The target was a YhcH/YjgK/YiaL family protein. Its binding site was a patch of β-strands and the loops beside them, where a few hydrophobic side chains lay among many charged and polar ones. Nothing here was measured at the bench: every structure and every effect on binding was predicted.

Target sequence: MILDLLSNAQLYYNQGPLFTKAFEYLSQTDFSKVEKGKYELDGQNLFAIVNEYDTVSPDNEQMESHKKYIDIQYIVAGAERIGHDFLKTQTPSQAYDNEKDFMLWGEKPSFFSVLQQGMFAVFFPHDLHMPNIKIDAPAYVKKVVIKVAVQ

The starting design, an 88-residue minibinder: GYVSLSEIKREYKKLFGKLKPKTEFEIALVLFERLLKKYEYYPAGGISGIIIKVDLSPEETKQLAKDLAKQLKEAYKEWKKEQEKKKQ

Here is the predicted structure of the unmutated complex.
Amino acid sequence: MILDLLSNAQLYYNQGPLFTKAFEYLSQTDFSKVEKGKYELDGQNLFAIVNEYDTVSPDNEQMESHKKYIDIQYIVAGAERIGHDFLKTQTPSQAYDNEKDFMLWGEKPSFFSVLQQGMFAVFFPHDLHMPNIKIDAPAYVKKVVIKVAVQ
Amino acid sequence: GYVSLSEIKREYKKLFGKLKPKTEFEIALVLFERLLKKYEYYPAGGISGIIIKVDLSPEETKQLAKDLAKQLKEAYKEWKKEQEKKKQ
Repeated sequence: MILDLLSNAQLYYNQGPLFTKAFEYLSQTDFSKVEKGKYELDGQNLFAIVNEYDTVSPDNEQMESHKKYIDIQYIVAGAERIGHDFLKTQTPSQAYDNEKDFMLWGEKPSFFSVLQQGMFAVFFPHDLHMPNIKIDAPAYVKKVVIKVAVQ
Repeated sequence: GYVSLSEIKREYKKLFGKLKPKTEFEIALVLFERLLKKYEYYPAGGISGIIIKVDLSPEETKQLAKDLAKQLKEAYKEWKKEQEKKKQ
């Protein structure tokens, strides 16, 4: 897992050319002018999903993970908490769905991070994460999720 | 255009009232597992962040959110019955 400011993204260019392209896209785009939707940056290897939503209570949420794609989750506006854990000996609460690239985990997060405007998190396949969580009350967030194909 | 889960939830609440946190998660899961099979969709930061791609006008997209909210109510009832049977 990586948690940092977009202004420090160059520290992670050594992860590969898709990461570099992803961070350049985030740095060069005025997302106040970008509507919700999917945007292909490099076909199926790299795409961005722009979304807007109200944050939710953690009380009944579950952690998720992905096998085919690495997530780069970038906060454009607002703030949220993300619950975290590492994959160890847990058993999924919902088995991996190959078509959706998605699985669920019933354990509570071991810790929460706070992501504010200009922050990003990177979730690799072993990073269990519970995103979209309210800080105090439900609040508006605009977020970009870049899907980076696992090579 | 795109329809978000937030839009569908908003229409659901207009029709059926306020949602408890457990129910909010469960309807997102039911939508994701059962109602999106015929749509191109993307989970944007979790199942709570789903967006659905549709070739529709903005007005037709708003109507789809209302229609999905109604379908979600019925699908959720069926899903709940199935979960209760698994406990037995």

At the outset, Y2 on the binder's first strand and I51 on its second met the target around G37, while E7 on the first helix paired with target K36. The second helix laid F25 against target N60 and F32 against target F102. A glycine-rich binder loop made backbone hydrogen bonds to target N51, E64 and N132. Each round mutated the parent sequence, meaning the best design so far, and only improvements were carried forward.

The first round, E7D, left the modelled interaction about as strong as before. Aspartate on the binder's first helix formed the same salt bridge to target K36 as glutamate had, suggesting that the shorter acid still had enough reach. The parent kept E7.

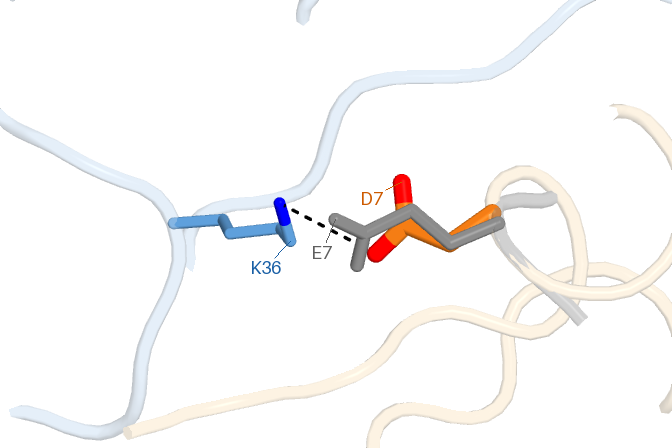
Binder mutation E7D beside target K36, with the old side chain in gray, the new one in orange and the target in blue. Each close-up shows one of several predicted models, with close polar atoms joined by dashes; a bond that most other predictions lack is treated as absent in the text.

With I51K, the modelled interaction became far weaker. Isoleucine on the second strand had rested against target G37 and I49, whereas the lysine variant could not be placed reliably on the target. A charge was probably costly to bury against so nonpolar a surface.

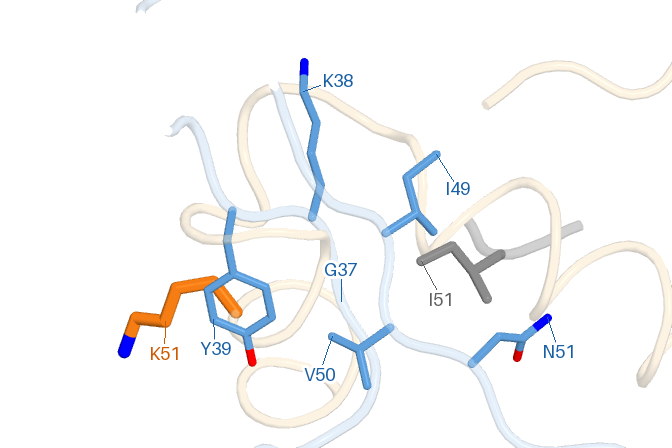
I51K laid onto the parent's pose, with target G37, K38, I49 and N51.

S48H, in the binder's loop, was expected to help a great deal. Serine had only grazed target E61 and N132. Histidine packed against both, reached V56 and hydrogen-bonded to E61, so its larger, polar ring seemed to fill available space while satisfying an acidic neighbour. Nearby, binder G45 gained a backbone hydrogen bond to target K143 as G46 lost its bond to target E64, and binder E33 came close to the like-charged target D97. This variant became the parent sequence.

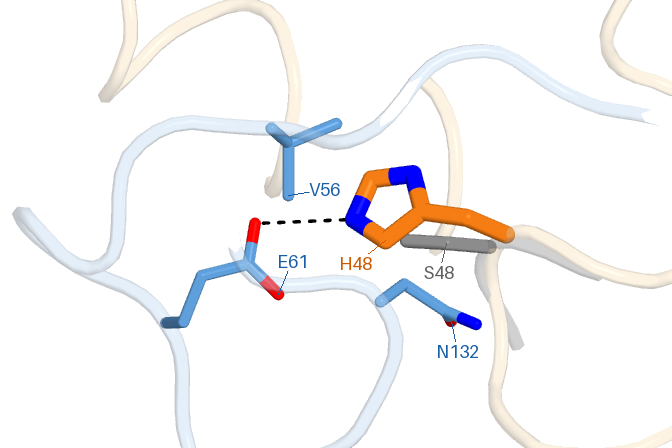
S48H with target V56, E61 and N132.

Y42F made no appreciable difference to predicted binding. Either ring at this loop position lay against target K38 and I49, which implied that the hydroxyl contributed little. Tyrosine stayed.

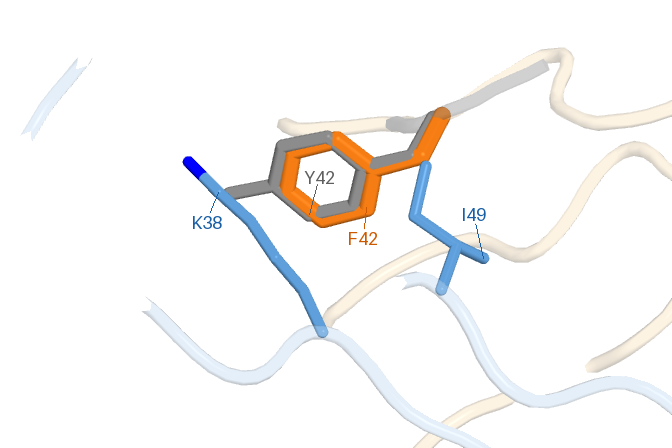
Y42F with target K38 and I49.

The next round tried Y2R, and the modelled interaction weakened sharply. Tyrosine on the first strand had packed against target K36 and G37, bonding to K36 through its own backbone and to the backbone of K38 through its side chain. With arginine, no trustworthy binding arrangement emerged. Losing the ring and its hydroxyl was a likely cause, perhaps compounded by a positive charge near the target's lysines.

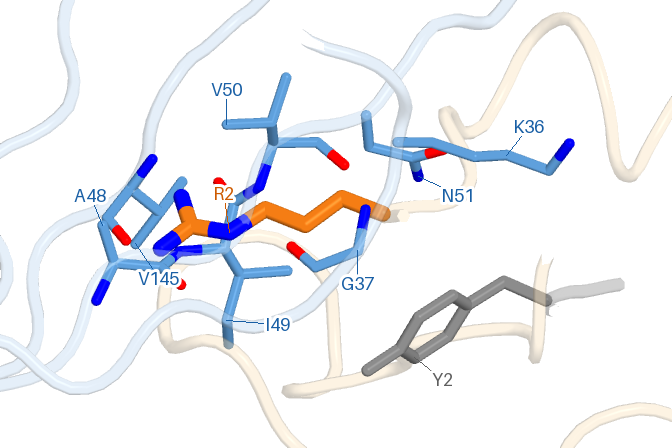
Y2R laid onto the parent's pose, with target K36, G37, I49 and N51.

G49K was expected to hurt badly. The lysine kept this loop position's backbone hydrogen bond to target N51 and added packing against Y53 and N132. However, binder G45 lost its bonds to target N132 and K143, and H48 lost its packing on N132, although the bond from G46 to target E64 returned. Making room for a long side chain apparently disturbed the rest of the loop.

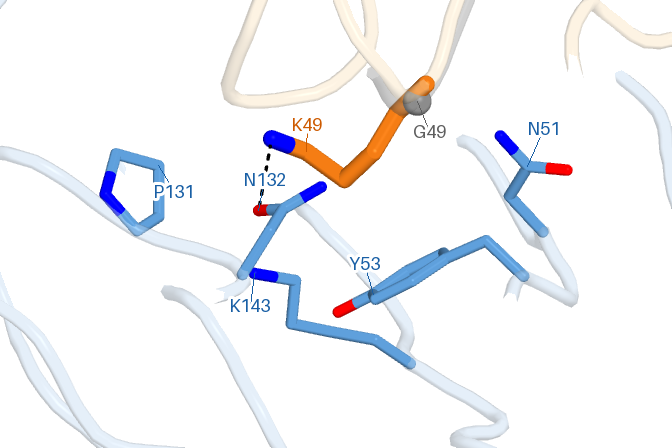
G49K with target N51, Y53, N132 and K143.

In the second helix, E24P weakened the modelled interaction. Glutamate had merely brushed target V56, while proline packed against N60 and E61. Its neighbours shifted: binder F25 left those same residues for target L104, and P21 lost target S57. New backbone bonds from the binder's loop to target N51 and N132 evidently did not compensate.

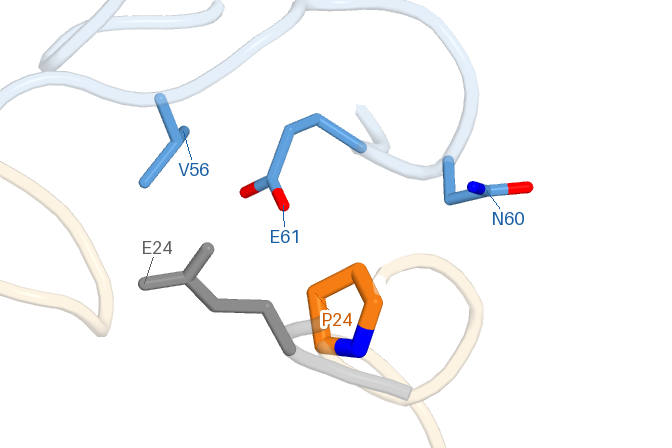
E24P with target V56, N60 and E61.

E24W, at the same position, was predicted to hurt. Tryptophan found no consistent partner on the target, and only glutamate's faint contact with V56 was lost, so the contacts explained little. Taken with the proline result, this suggested that a polar, helix-friendly residue suited this edge of the interface.

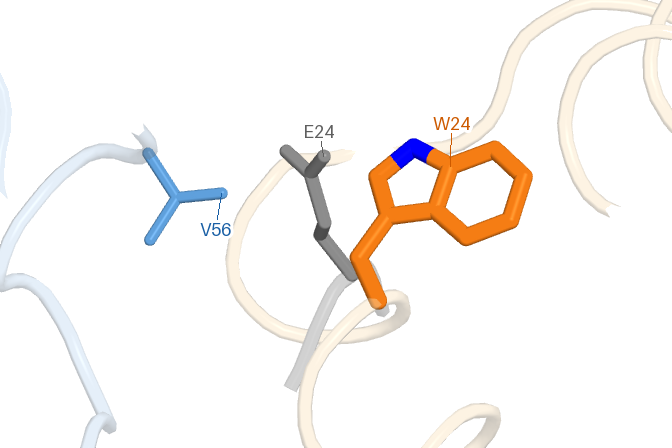
E24W with target V56.

Back in the loop, I47R gave a weaker modelled interaction. Isoleucine had packed against target F102 and made a backbone hydrogen bond to E64. Arginine did neither and only skimmed target E61, E64, L104 and N132. It formed no salt bridge despite the acids nearby, so it appeared to give up a hydrophobic contact for little return.

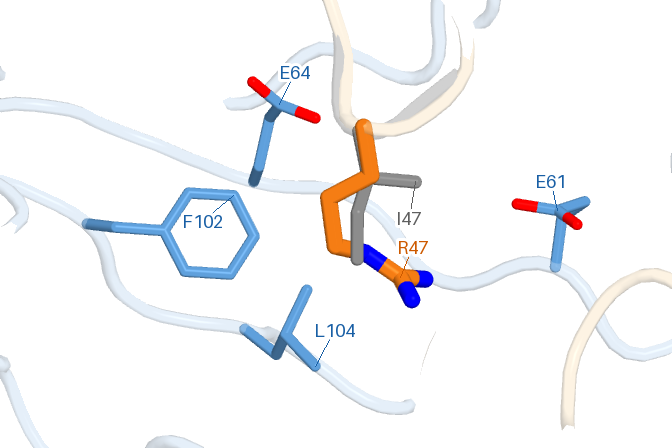
I47R with target E61, E64, F102 and L104.

Predicted binding was essentially unchanged by S6F. Serine on the first helix had touched target Y53, and phenylalanine spread across E52, Y53 and D54, with mixed gains and losses elsewhere in the interface. Covering more of this partly acidic surface with a nonpolar ring brought no evident benefit, and S6 was retained.

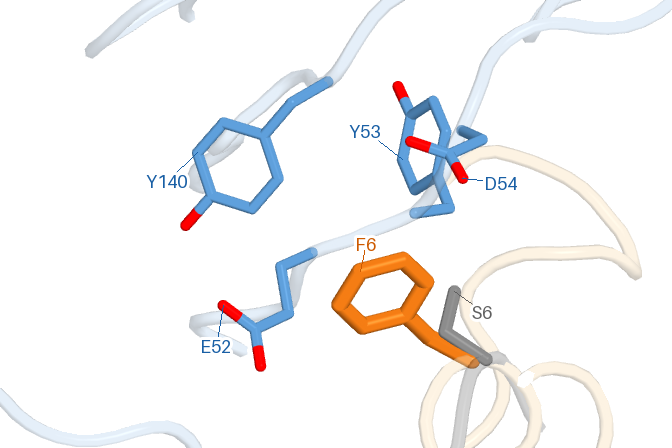
S6F with target E52, Y53 and D54.

I47L made the modelled interaction stronger. Leucine kept the packing against target F102, though the backbone bond to E64 disappeared. On the binder's second helix, F25 and L29 now met target L104 and K22 gained a backbone bond to target N60, while binder P21, H48 and I51 each lost some packing. Moving the side chain's branch point may have let the loop and helix settle better. Since both leucine and arginine lost the E64 bond, hydrophobic contact with F102 looked like the more important feature. I47L joined S48H in the parent sequence.

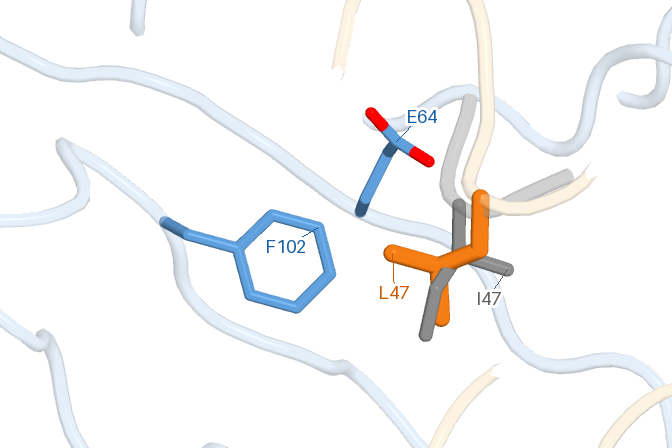
I47L with target E64 and F102.

Against that parent, F25L was expected to hurt. Phenylalanine on the second helix had spanned target N60, E61, Q62 and L104. Leucine held N60 and E61 and made a backbone bond to N60, but no longer reached Q62 or L104, and binder K22 lost its own bond to N60. The breadth of the ring seemed to matter beyond its hydrophobicity.

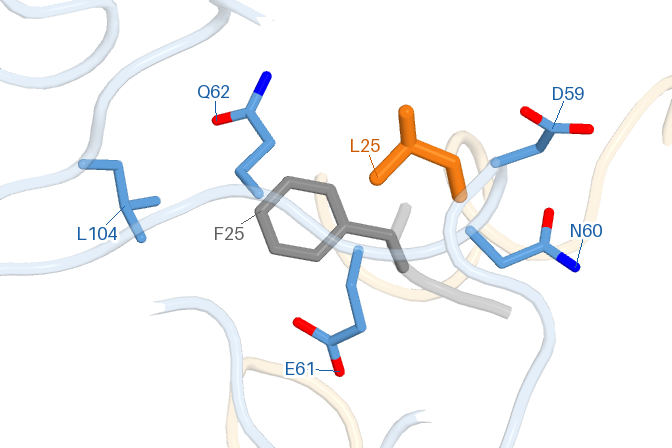
F25L with target N60, E61, Q62 and L104.

S4A was roughly neutral for the modelled interaction. Alanine on the first strand sat against target K36 just as serine had, so the hydroxyl appeared dispensable. Contacts elsewhere shifted in both directions, and the parent kept serine.

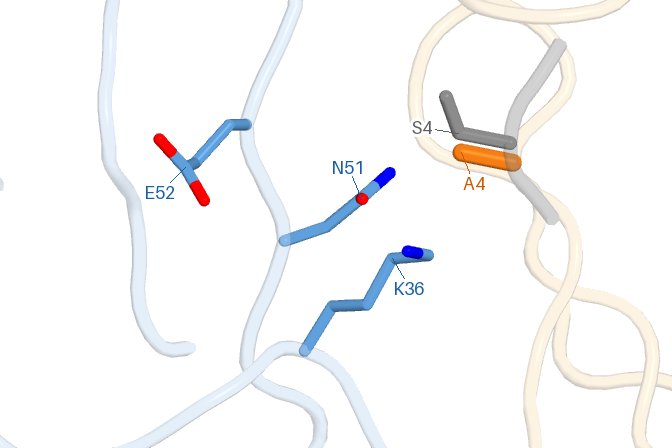
S4A with target K36, N51 and E52.

The charge reversal E33R, on the second helix, weakened the modelled interaction. Glutamate had been close to the acidic target D97, but it had also formed a salt bridge with K100 and a hydrogen bond with Q94. Arginine kept the Q94 bond and removed the like-charge pairing at the price of the salt bridge, and binder K22 and A44 lost backbone bonds to target N60 and N51. The pairing with K100 was plausibly worth more than relief from D97.

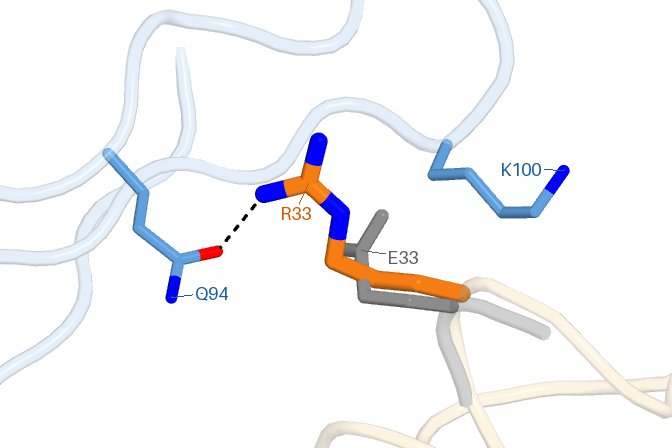
E33R with target Q94 and K100.

Y2V was predicted to hurt severely. In place of tyrosine's contacts with target K36, G37 and K38, there was no dependable placement of the binder at all. Because valine is uncharged, repulsion could not explain both substitutions at this position. Their common feature was loss of the tyrosine, though neither separated the role of its ring from that of its hydroxyl.

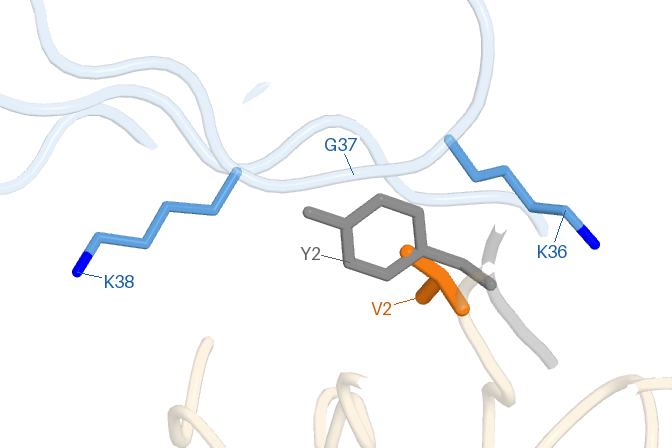
Y2V with target K36, G37 and K38.

With G46R, the modelled interaction got weaker. The loop glycine had made only glancing contact with target E64, P131 and N132. Arginine packed against P131 and V145 and hydrogen-bonded to N132, but brought its charge close to target K143. The loop backbone found new partners in target K147 and H66, while binder A44 lost its bond to target N51, and F25 and L29 came off target L104. Repulsion and the altered seating could both have contributed.

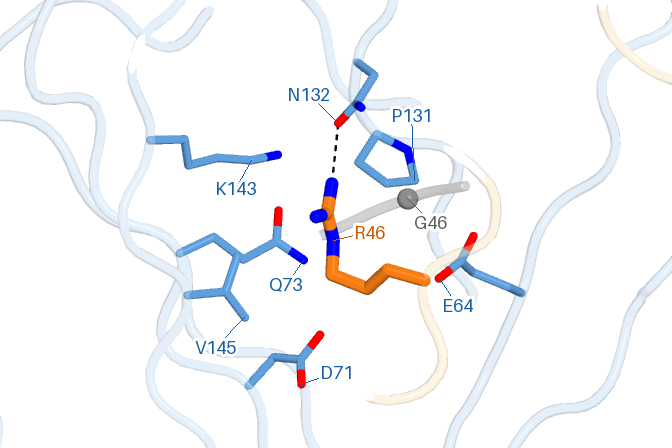
G46R with target P131, N132, K143 and V145.

The best design overall carried S48H and I47L. Its interface was modelled with confidence, and its predicted interaction was far stronger than that of the starting design.

Final sequence: GYVSLSEIKREYKKLFGKLKPKTEFEIALVLFERLLKKYEYYPAGGLHGIIIKVDLSPEETKQLAKDLAKQLKEAYKEWKKEQEKKKQ

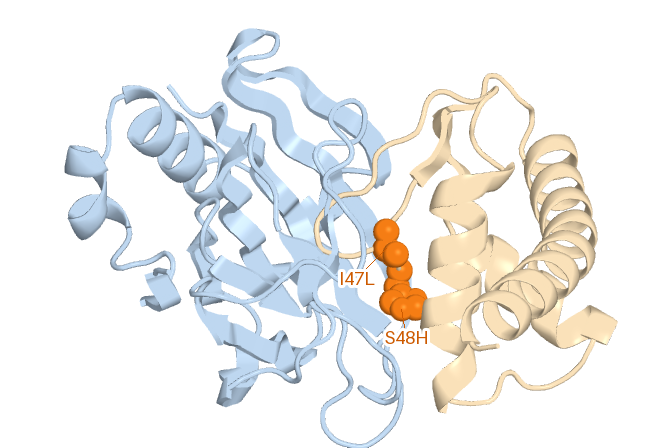
The final complex, with the target in pale blue, the binder in pale orange and the side chains introduced by I47L and S48H as orange spheres.

Taken together, the predictions favored a binder anchored by its strands around target G37, with tyrosine at position 2 reaching the backbone of target K38 and a hydrophobic isoleucine at position 51 against target I49. In the binder's loop, they favored leucine at 47 against target F102, histidine at 48 among target V56, E61 and N132, and glycines at 46 and 49, which appeared to let the backbone lie close and make its hydrogen bonds. On the second helix, they preferred glutamate at 24, a broad aromatic ring at 25 reaching from target N60 to L104, and an acid at 33 facing target K100.

Binder positions 4, 6, 7 and 42 tolerated the substitutions tried, without predicted gain. The changes to avoid were replacing Y2, trimming F25 to leucine, putting proline or tryptophan at 24, and introducing long, positively charged side chains at 33, 46, 47, 49 or 51. Extra contact from one side chain was not enough to strengthen the modelled interaction, which seemed to depend just as much on how the surrounding loop and helix sat on the target.